# Designing an antibody Fv against an HTH arsR-type domain

The target is an HTH arsR-type domain-containing protein from the Patescibacteria group.

Target sequence: MLMLKRCGVKIVDFMMTMGKFDRKDVESILDVSPATAKRLIQSLIKTRLIKQERMGSKDIFYMLNI

Starting Fv, numbered sequentially along each chain: VH: QVQLQESGAELMKPGASVKLSCKTSGYTFTDHFIEWLKQRPGHGLEWVGEIDPETGWVKYNEKFKGRATFTADTSSNMAYMQLSSLTTEDSAIYYCARDGLIEGSGLAYWGQGTSVTVSS VL: DIVMTQSPSSLSVSAGEKVTLSCKSSQSLYNDFLFENFLAWYQQKPGQAPKLLIYGASTRASGVPDRFTGSGSGTDFTLTISSVQAEDLAVYYCQNLLFDPRTFGAGTKLELK

Co-folded model of the target and the binder:
């Protein structure tokens, strides 16, 4: 719970500047493995903080769920 | 109920290739990586690597790079590991596993293991 | 590769005894951005897959009895079993979850006298 809140705060800070992010951005922001980054992203989706979007068949990114 | 069901035991000769399967159920297959692990008697557990079923992205432990290949079939919720150029050192139990949710890393869900025996 | 060192390699105890298992990593498993230790403990009984006991160094997984306690931070971690039960006889592994490859310790075998 506390880790997810910290992750959410750092992602929101990034989003205020960039507008969108991908898994590699989470890996860099939080210094975590690709698997950890995906798990955190999936958890934030389940809490409705972020949503997934696609640009083409393989271009996956995330943005705040407003 | 998250379940990972692995394929049955394999008896192999040196130099052959084996393809192990991991059937998943009880969750959205593309939401989580699948981890692969090797356990030899007396050598403990080794991380072989992982696949993201959503994209096909893979990462291999350098010890297995060039011999291990991971694939995933999202239409059947199946993950696969192929191991080539088998030697007796590859005789082991191989697991597929998935992490738990959110608050910690940790492999919360494991297959029952597939025994691979390589003998001449 | 990060090295995970477990001690002792084995021990024999009587039911009801308190036991303490050590796991040390060659690098800190503490993530400064998330303020969490990326360390898990597993229990493996003969013929079974490992079972997750502890994650985040100190959080019990669902369904794990209160007698199992994880502690420590950084490079030094401990699994304590406050009163060993017969069903606790197993090999216990720790795992690094911060760095790839996600290495395991060699395990501690717990036996009943």
């Amino acid at each position: 719970m506390l880790m997810l809140k910290r992750c959410g705060v750092k992602i929101v800070d990034f989003m205020m500047t960039m507008g969108k992010f991908d898994r590699k951005d989470v890996e860099s922001i939080l210094d975590v493995s690709p698997a950890t980054a995906k798990r955190l992203i999936q958890s934030l989706i389940k809490t409705r903080l972020i949503k997934q979007e696609r640009m083409g068949s393989k271009d996956i990114f995330y943005m705040l769920n407003i | 109920q998250v379940q990972l069901q692995e394929s049955g035991a394999e008896l192999m000769k040196p130099g052959a290739s084996v393809k192990l399967s991991c059937k998943t159920s009880g969750y959205t297959f593309t939401d989580h990586f699948i981890e692969w692990l090797k356990q030899r008697p007396g050598h403990g557990l080794e991380w072989v690597g992982e696949i993201d079923p959503e994209t096909g992205w893979v990462k291999y432990n350098e010890k297995f790079k060039g011999r291990a290949t991971f694939t995933a079939d999202t239409s059947s919720n199946m993950a696969y590991m192929q191991l080539s150029s088998l030697t007796t050192e590859d005789s082991a139990i191989y697991y597929c596993a998935r992490d738990g949710l959110i608050e910690g890393s940790g492999l919360a869900y494991w297959g029952q293991g597939t025994s691979v025996t390589v003998s001449s | 590769d990060i090295v995970m060192t477990q001690s002792p390699s084995s021990l024999s105890v009587s039911a009801g005894e308190k036991v303490t298992l050590s796991c040390k990593s060659s690098q800190s498993l503490y993530n400064d951005f998330l303020f969490e230790n990326f360390l898990a403990w597993y229990q493996q009984k003969p013929g079974q897959a490992p079972k997750l006991l502890i994650y985040g160094a100190s959080t019990r997984a669902s369904g794990v009895p209160d007698r199992f306690t994880g502690s420590g931070s950084g490079t030094d971690f401990t699994l304590t079993i406050s009163s060993v039960q017969a069903e606790d006889l197993a090999v216990y592994y720790c795992q690094n979850l911060l760095f790839d490859p996600r290495t395991f310790g060699a395990g501690t075998k717990l036996e009943l006298k």

Every structure and every effect on binding here comes from computation, not experiment.

1. Bearing heavy Glu103→Gln, the binder is predicted to bind less strongly than the starting design. In CDR-H3, the glutamate lies against target Met1 and hydrogen-bonds to its backbone. The glutamine only grazes target Thr36, Arg39 and Leu40, and contacts with target Leu4, Gln42 and Gln52 disappear elsewhere, so the charge may help position the binder. The starting sequence remains our working design.

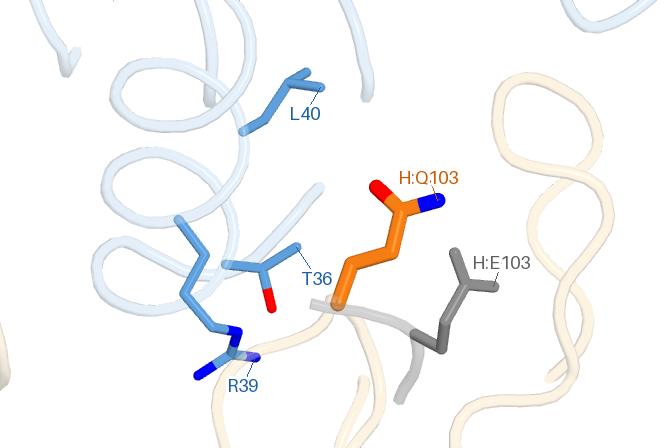
Heavy Glu103→Gln near target Thr36, Arg39 and Leu40, with the old binder laid onto the new pose (old side chain gray, new orange, target blue). Dashes in these pictures mark polar contacts in a single prediction; the text goes by what most predictions agree on, which may be fewer bonds.

2. Next, note that heavy Trp57→Tyr is expected to strengthen the complex. In CDR-H2, tryptophan rests on target Arg23 and Pro34, while tyrosine keeps only Pro34. Heavy Glu103 also loses its hydrogen bond to target Met1, so the contacts don't explain the gain. This becomes the working design.

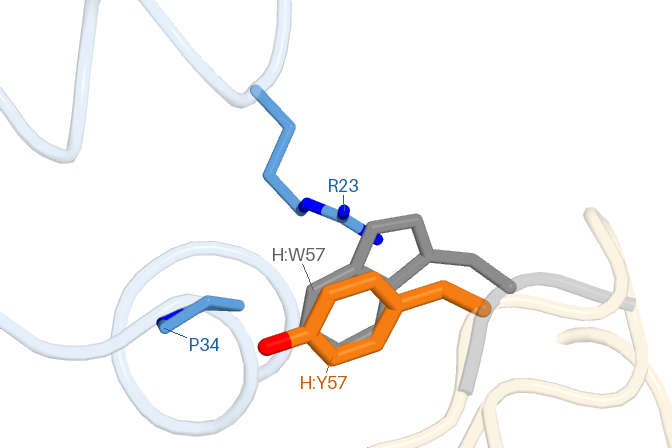
Heavy Trp57→Tyr beside target Arg23 and Pro34.

3. Were the binder to take on heavy Phe33→Val, the predicted result would be a large loss of binding. This CDR-H1 ring covers target Pro34, Ala35 and Lys38, and with valine the model cannot place the binder reliably. A short, branched side chain probably cannot span that stretch of helix. We keep phenylalanine.

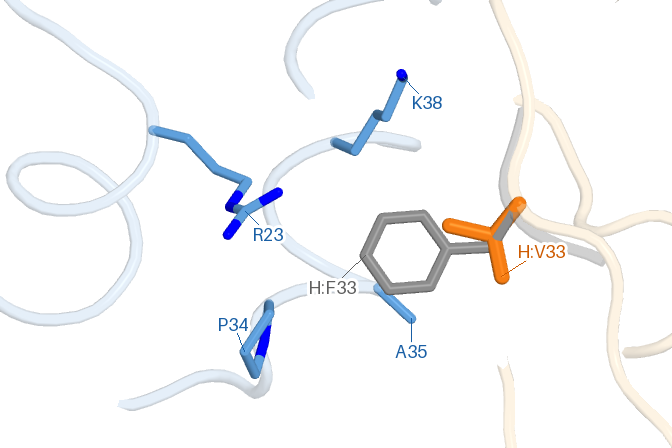
Heavy Phe33→Val, laid onto the earlier pose, with target Pro34, Ala35 and Lys38.

4. From what the model says, light Phe33→Val likely has little effect on binding. In CDR-L1, phenylalanine touches target Leu30 and Asp31, whereas valine touches target Lys10 and Leu30. A smaller hydrophobic group apparently suffices here. The working design stays as it is.

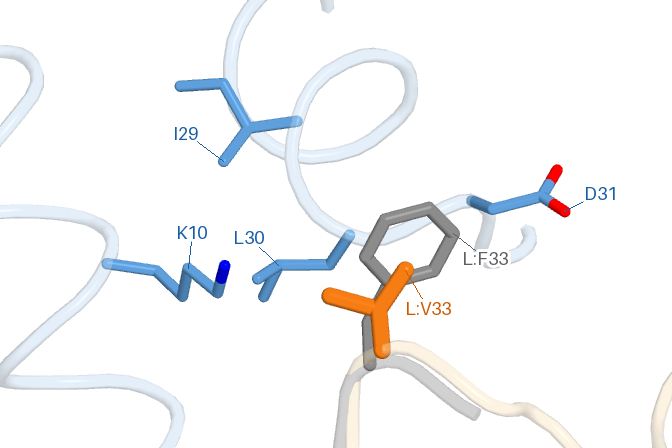
Light Phe33→Val among target Lys10, Leu30 and Asp31.

5. For heavy Ser105→Asp, the computed verdict is stabilizing. The CDR-H3 serine hardly reaches target Arg39. Aspartate sits against target Thr36 and Arg39, hydrogen-bonding to the first and forming a salt bridge with the second. Heavy Asp99 gives up its own bridge to that arginine, which suggests that position 105 is the better place for the acid. We carry this change forward.

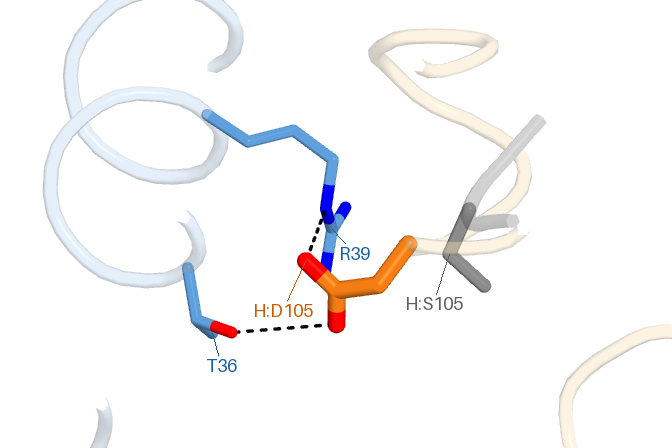
Heavy Ser105→Asp with target Thr36 and Arg39.

6. Bearing heavy Glu54→Tyr + light Asn31→Ser + light Phe38→Tyr, the binder is predicted to bind far less strongly. In the working design, heavy Glu54 of CDR-H2 forms salt bridges with target Lys38 and Arg54 and a hydrogen bond with target Gln52. In CDR-L1, light Asn31 bonds to the backbone of target Leu30 and Asp31, and light Phe38 meets target Thr36. The variant has no trustworthy placement. Removing an acid from a basic patch is a plausible cause, but we can't separate the changes, and none is kept.

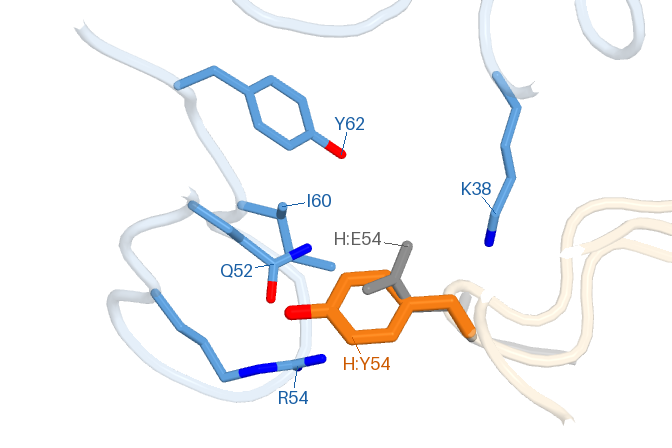
Heavy Glu54→Tyr, laid onto the earlier pose, with target Lys38, Gln52 and Arg54.

7. Heavy Asp99→Tyr, we note, is expected to weaken the complex. Either side chain at this CDR-H3 position leans on target Arg39. With tyrosine, though, heavy Asp105 loses its packing against that arginine, and contacts with target Gln52 and Lys10 drop away. Tyrosine may be unsettling its neighbors, and aspartate stays.

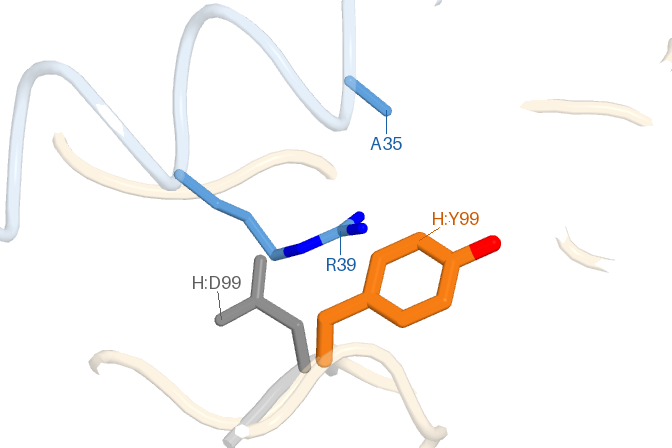
Heavy Asp99→Tyr near target Ala35 and Arg39.

8. Were the binder to take on light Phe33→Ile + light Phe35→Glu + light Leu98→Tyr, modelled binding would improve. In CDR-L1, the isoleucine keeps touching target Lys10 and Leu30 but lets go of target Asp31. The glutamate lies along target Arg6, as the ring did, and adds a salt bridge. In CDR-L3, where leucine had no steady partner, tyrosine hydrogen-bonds to target Asp31, while light Arg102 gains a bond to target Thr36. The new polar pairings probably help, though the credit belongs to the set. All three changes enter the working design.

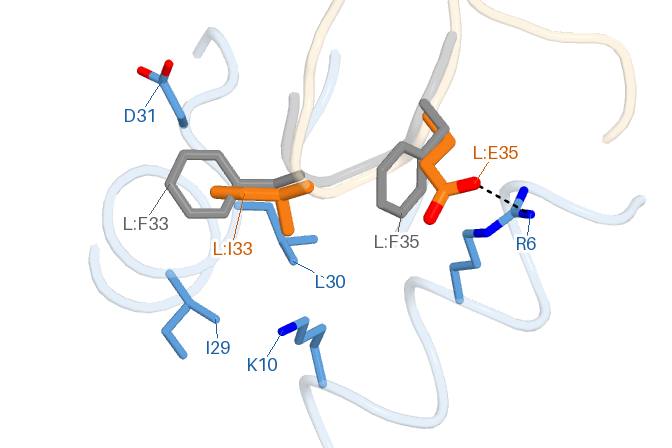
Light Phe33→Ile + light Phe35→Glu with target Arg6, Lys10, Leu30 and Asp31.

9. According to the model, heavy Asp31→Asn + heavy Thr55→Asp + heavy Asp99→Phe likely leaves binding about the same. The asparagine adds a hydrogen bond to target Gln42, the new aspartate pairs with target Arg23, and position 99 shifts from target Arg39 to Ala35. Light Arg102 loses its bond to target Thr36. The changes could be cancelling or individually neutral, and we adopt none.

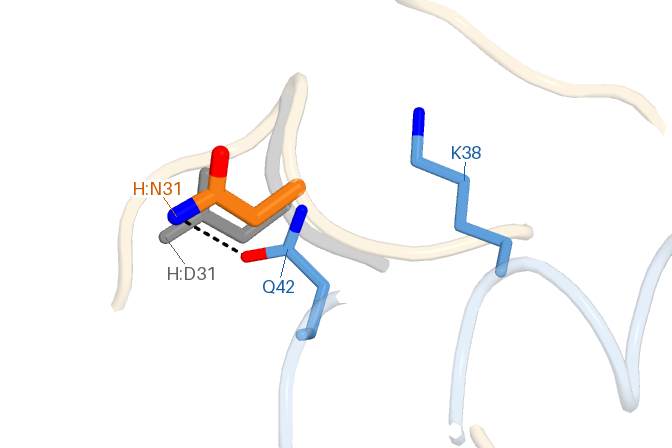
Heavy Asp31→Asn, from the combined design, near target Lys38 and Gln42.

10. For heavy Asp31→Asn alone, the predicted verdict is neutral. This CDR-H1 position already touches target Gln42 and now hydrogen-bonds to it, while light Tyr98 loses its packing on target Asp31. The new bond may merely replace one to water. We keep aspartate.

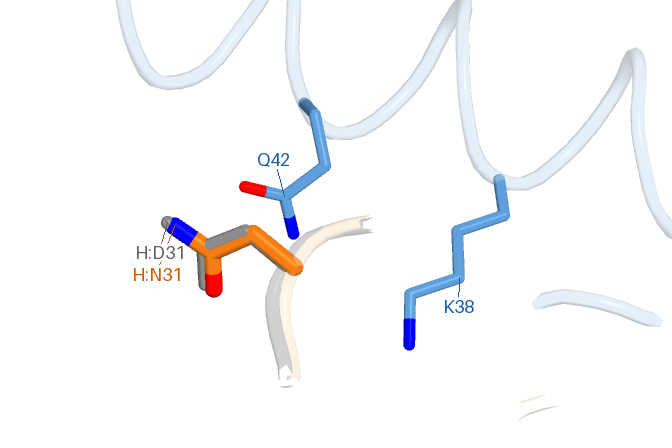
Heavy Asp31→Asn alone, near target Lys38 and Gln42.

11. Bearing just heavy Asp99→Phe, the binder has about the same predicted strength. The ring trades target Arg39 for Ala35, and some contact with target Thr36 is lost elsewhere. Since phenylalanine is tolerated, bulk alone seems not to explain the tyrosine result; the hydroxyl or the earlier light chain might. The working design stands.

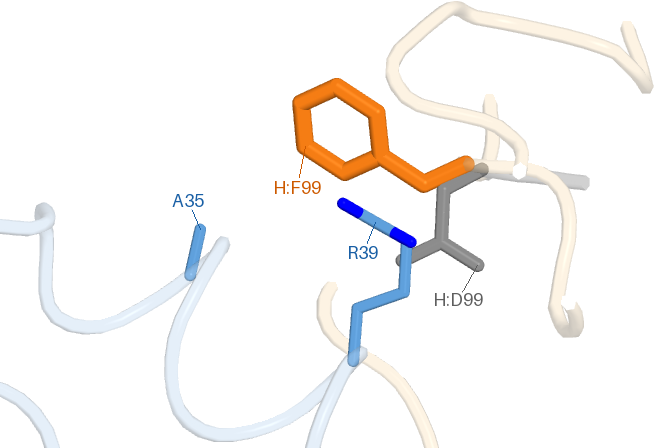
Heavy Asp99→Phe near target Ala35 and Arg39.

12. Note that heavy Thr55→Asp by itself is expected to leave the complex about as stable. The CDR-H2 threonine only brushes target Arg23 and Ile60, whereas aspartate forms a salt bridge with that arginine. The cost of stripping water from the charges may offset their attraction. Threonine stays.

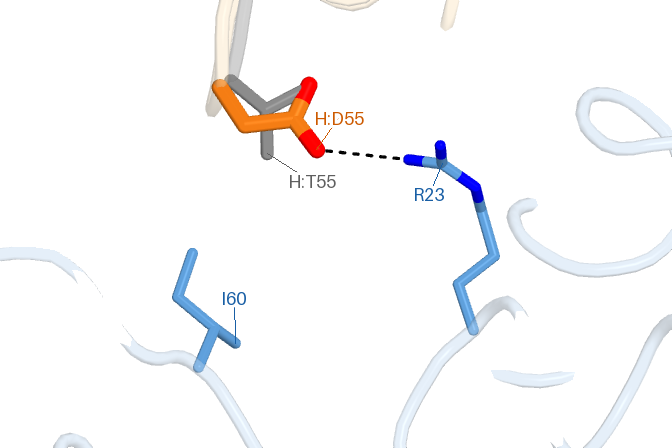
Heavy Thr55→Asp beside target Arg23 and Ile60.

13. Were the binder to take on light Glu35→Trp, we would expect essentially no change in binding. The salt bridge to target Arg6 goes, but tryptophan still lies against that residue. A broad aromatic face may suit arginine about as well as an acid does. We retain glutamate.

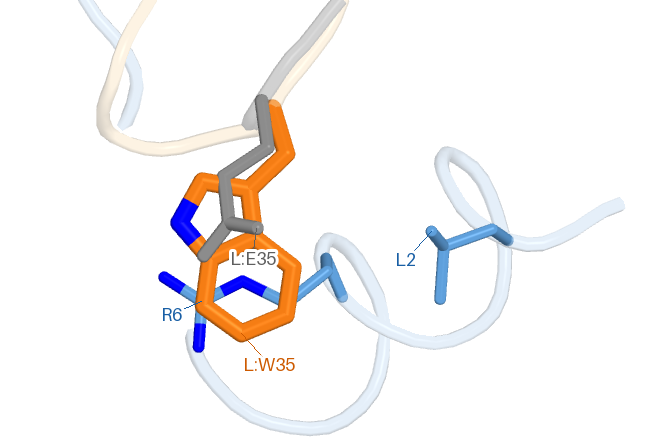
Light Glu35→Trp with target Leu2 and Arg6.

14. From what the model says, heavy Phe33→Tyr + heavy Glu50→Asp + heavy Ile102→Tyr likely diminishes binding. Heavy Tyr33 preserves the ring's packing and adds a hydrogen bond to target Arg23. In CDR-H2, either acid at position 50 scarcely reaches target Ala35, and in CDR-H3 position 102 moves from target Lys46 to Ser43. These contacts offer no clear explanation, and we set the design aside.

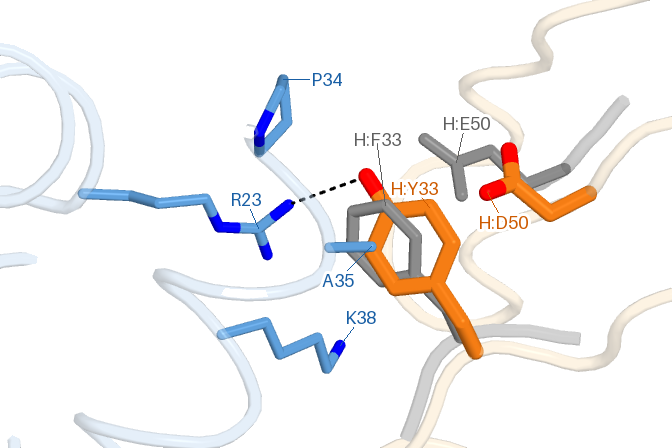
Heavy Phe33→Tyr + heavy Glu50→Asp with target Arg23, Pro34, Ala35 and Lys38.

15. For heavy Thr55→Arg + heavy Ile102→Val + heavy Gly104→Ile, the computed verdict is destabilizing. The arginine brings positive charge close to target Arg23. The valine leaves target Lys46 for Met1, and the isoleucine keeps glycine's backbone bond to target Arg39. CDR-H3 gains other polar contacts, but heavy Leu101 loses its hold on target Arg39 and Gln42. Charge repulsion or loop rearrangement could be responsible. None of these changes goes forward.

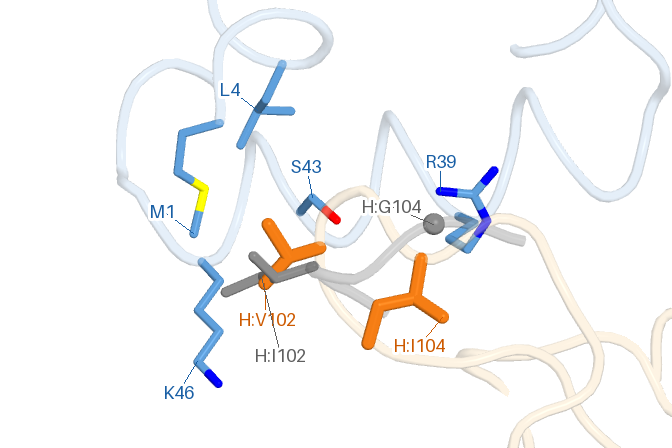
Heavy Ile102→Val + heavy Gly104→Ile with target Met1, Arg39, Ser43 and Lys46.

16. Bearing heavy Asp99→Asn, the binder is predicted to bind about as strongly. The amide rests on target Arg39 as the acid did, although light Arg102 loses its bond to target Thr36. With heavy Asp105 supplying the salt bridge, the charge at position 99 appears dispensable. The working design is unchanged.

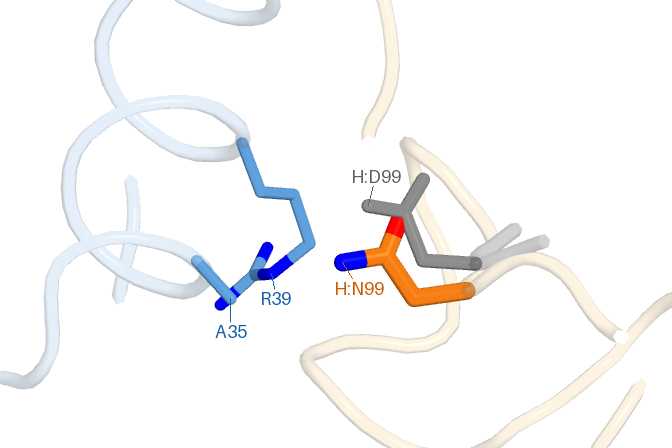
Heavy Asp99→Asn near target Ala35 and Arg39.

So the best overall is design 8, carrying heavy Trp57→Tyr + heavy Ser105→Asp + light Phe33→Ile + light Phe35→Glu + light Leu98→Tyr. It is predicted to bind far better than the start, with a confidently modelled interface.

Final sequence: VH: QVQLQESGAELMKPGASVKLSCKTSGYTFTDHFIEWLKQRPGHGLEWVGEIDPETGYVKYNEKFKGRATFTADTSSNMAYMQLSSLTTEDSAIYYCARDGLIEGDGLAYWGQGTSVTVSS VL: DIVMTQSPSSLSVSAGEKVTLSCKSSQSLYNDILEENFLAWYQQKPGQAPKLLIYGASTRASGVPDRFTGSGSGTDFTLTISSVQAEDLAVYYCQNLYFDPRTFGAGTKLELK

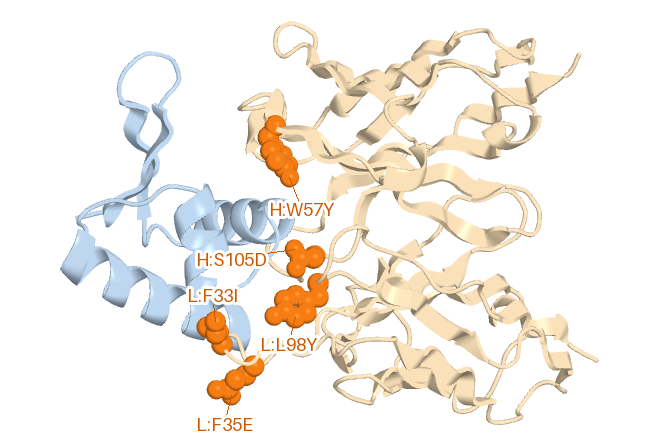
The whole final complex, with the target pale blue, the binder pale orange and side chains that differ from the start as orange spheres.

What does this target want from a binder? The predictions favor well-placed acids facing its basic residues: heavy Asp105 at target Arg39, and heavy Asp52 and Glu54 around target Lys38, though these last two are never tested alone. They favor an aromatic ring at heavy 33, over target Pro34 and Ala35, with tyrosine rather than tryptophan at heavy 57.

On the light chain, the favored design sets hydrophobic Ile33 and Leu34 against target Leu30, and uses Asn31 and Tyr98 to hydrogen-bond with target Asp31. Light 35, facing target Arg6, can be glutamate or tryptophan.

The predictions argue against valine at heavy 33, glutamine at heavy 103 and tyrosine at heavy 99. More tentatively, because the evidence comes from combined changes, they discourage removing the acid at heavy 54 or placing a positive charge beside target Arg23. And as heavy 31 and 55 show, an extra hydrogen bond or salt bridge need not improve predicted binding.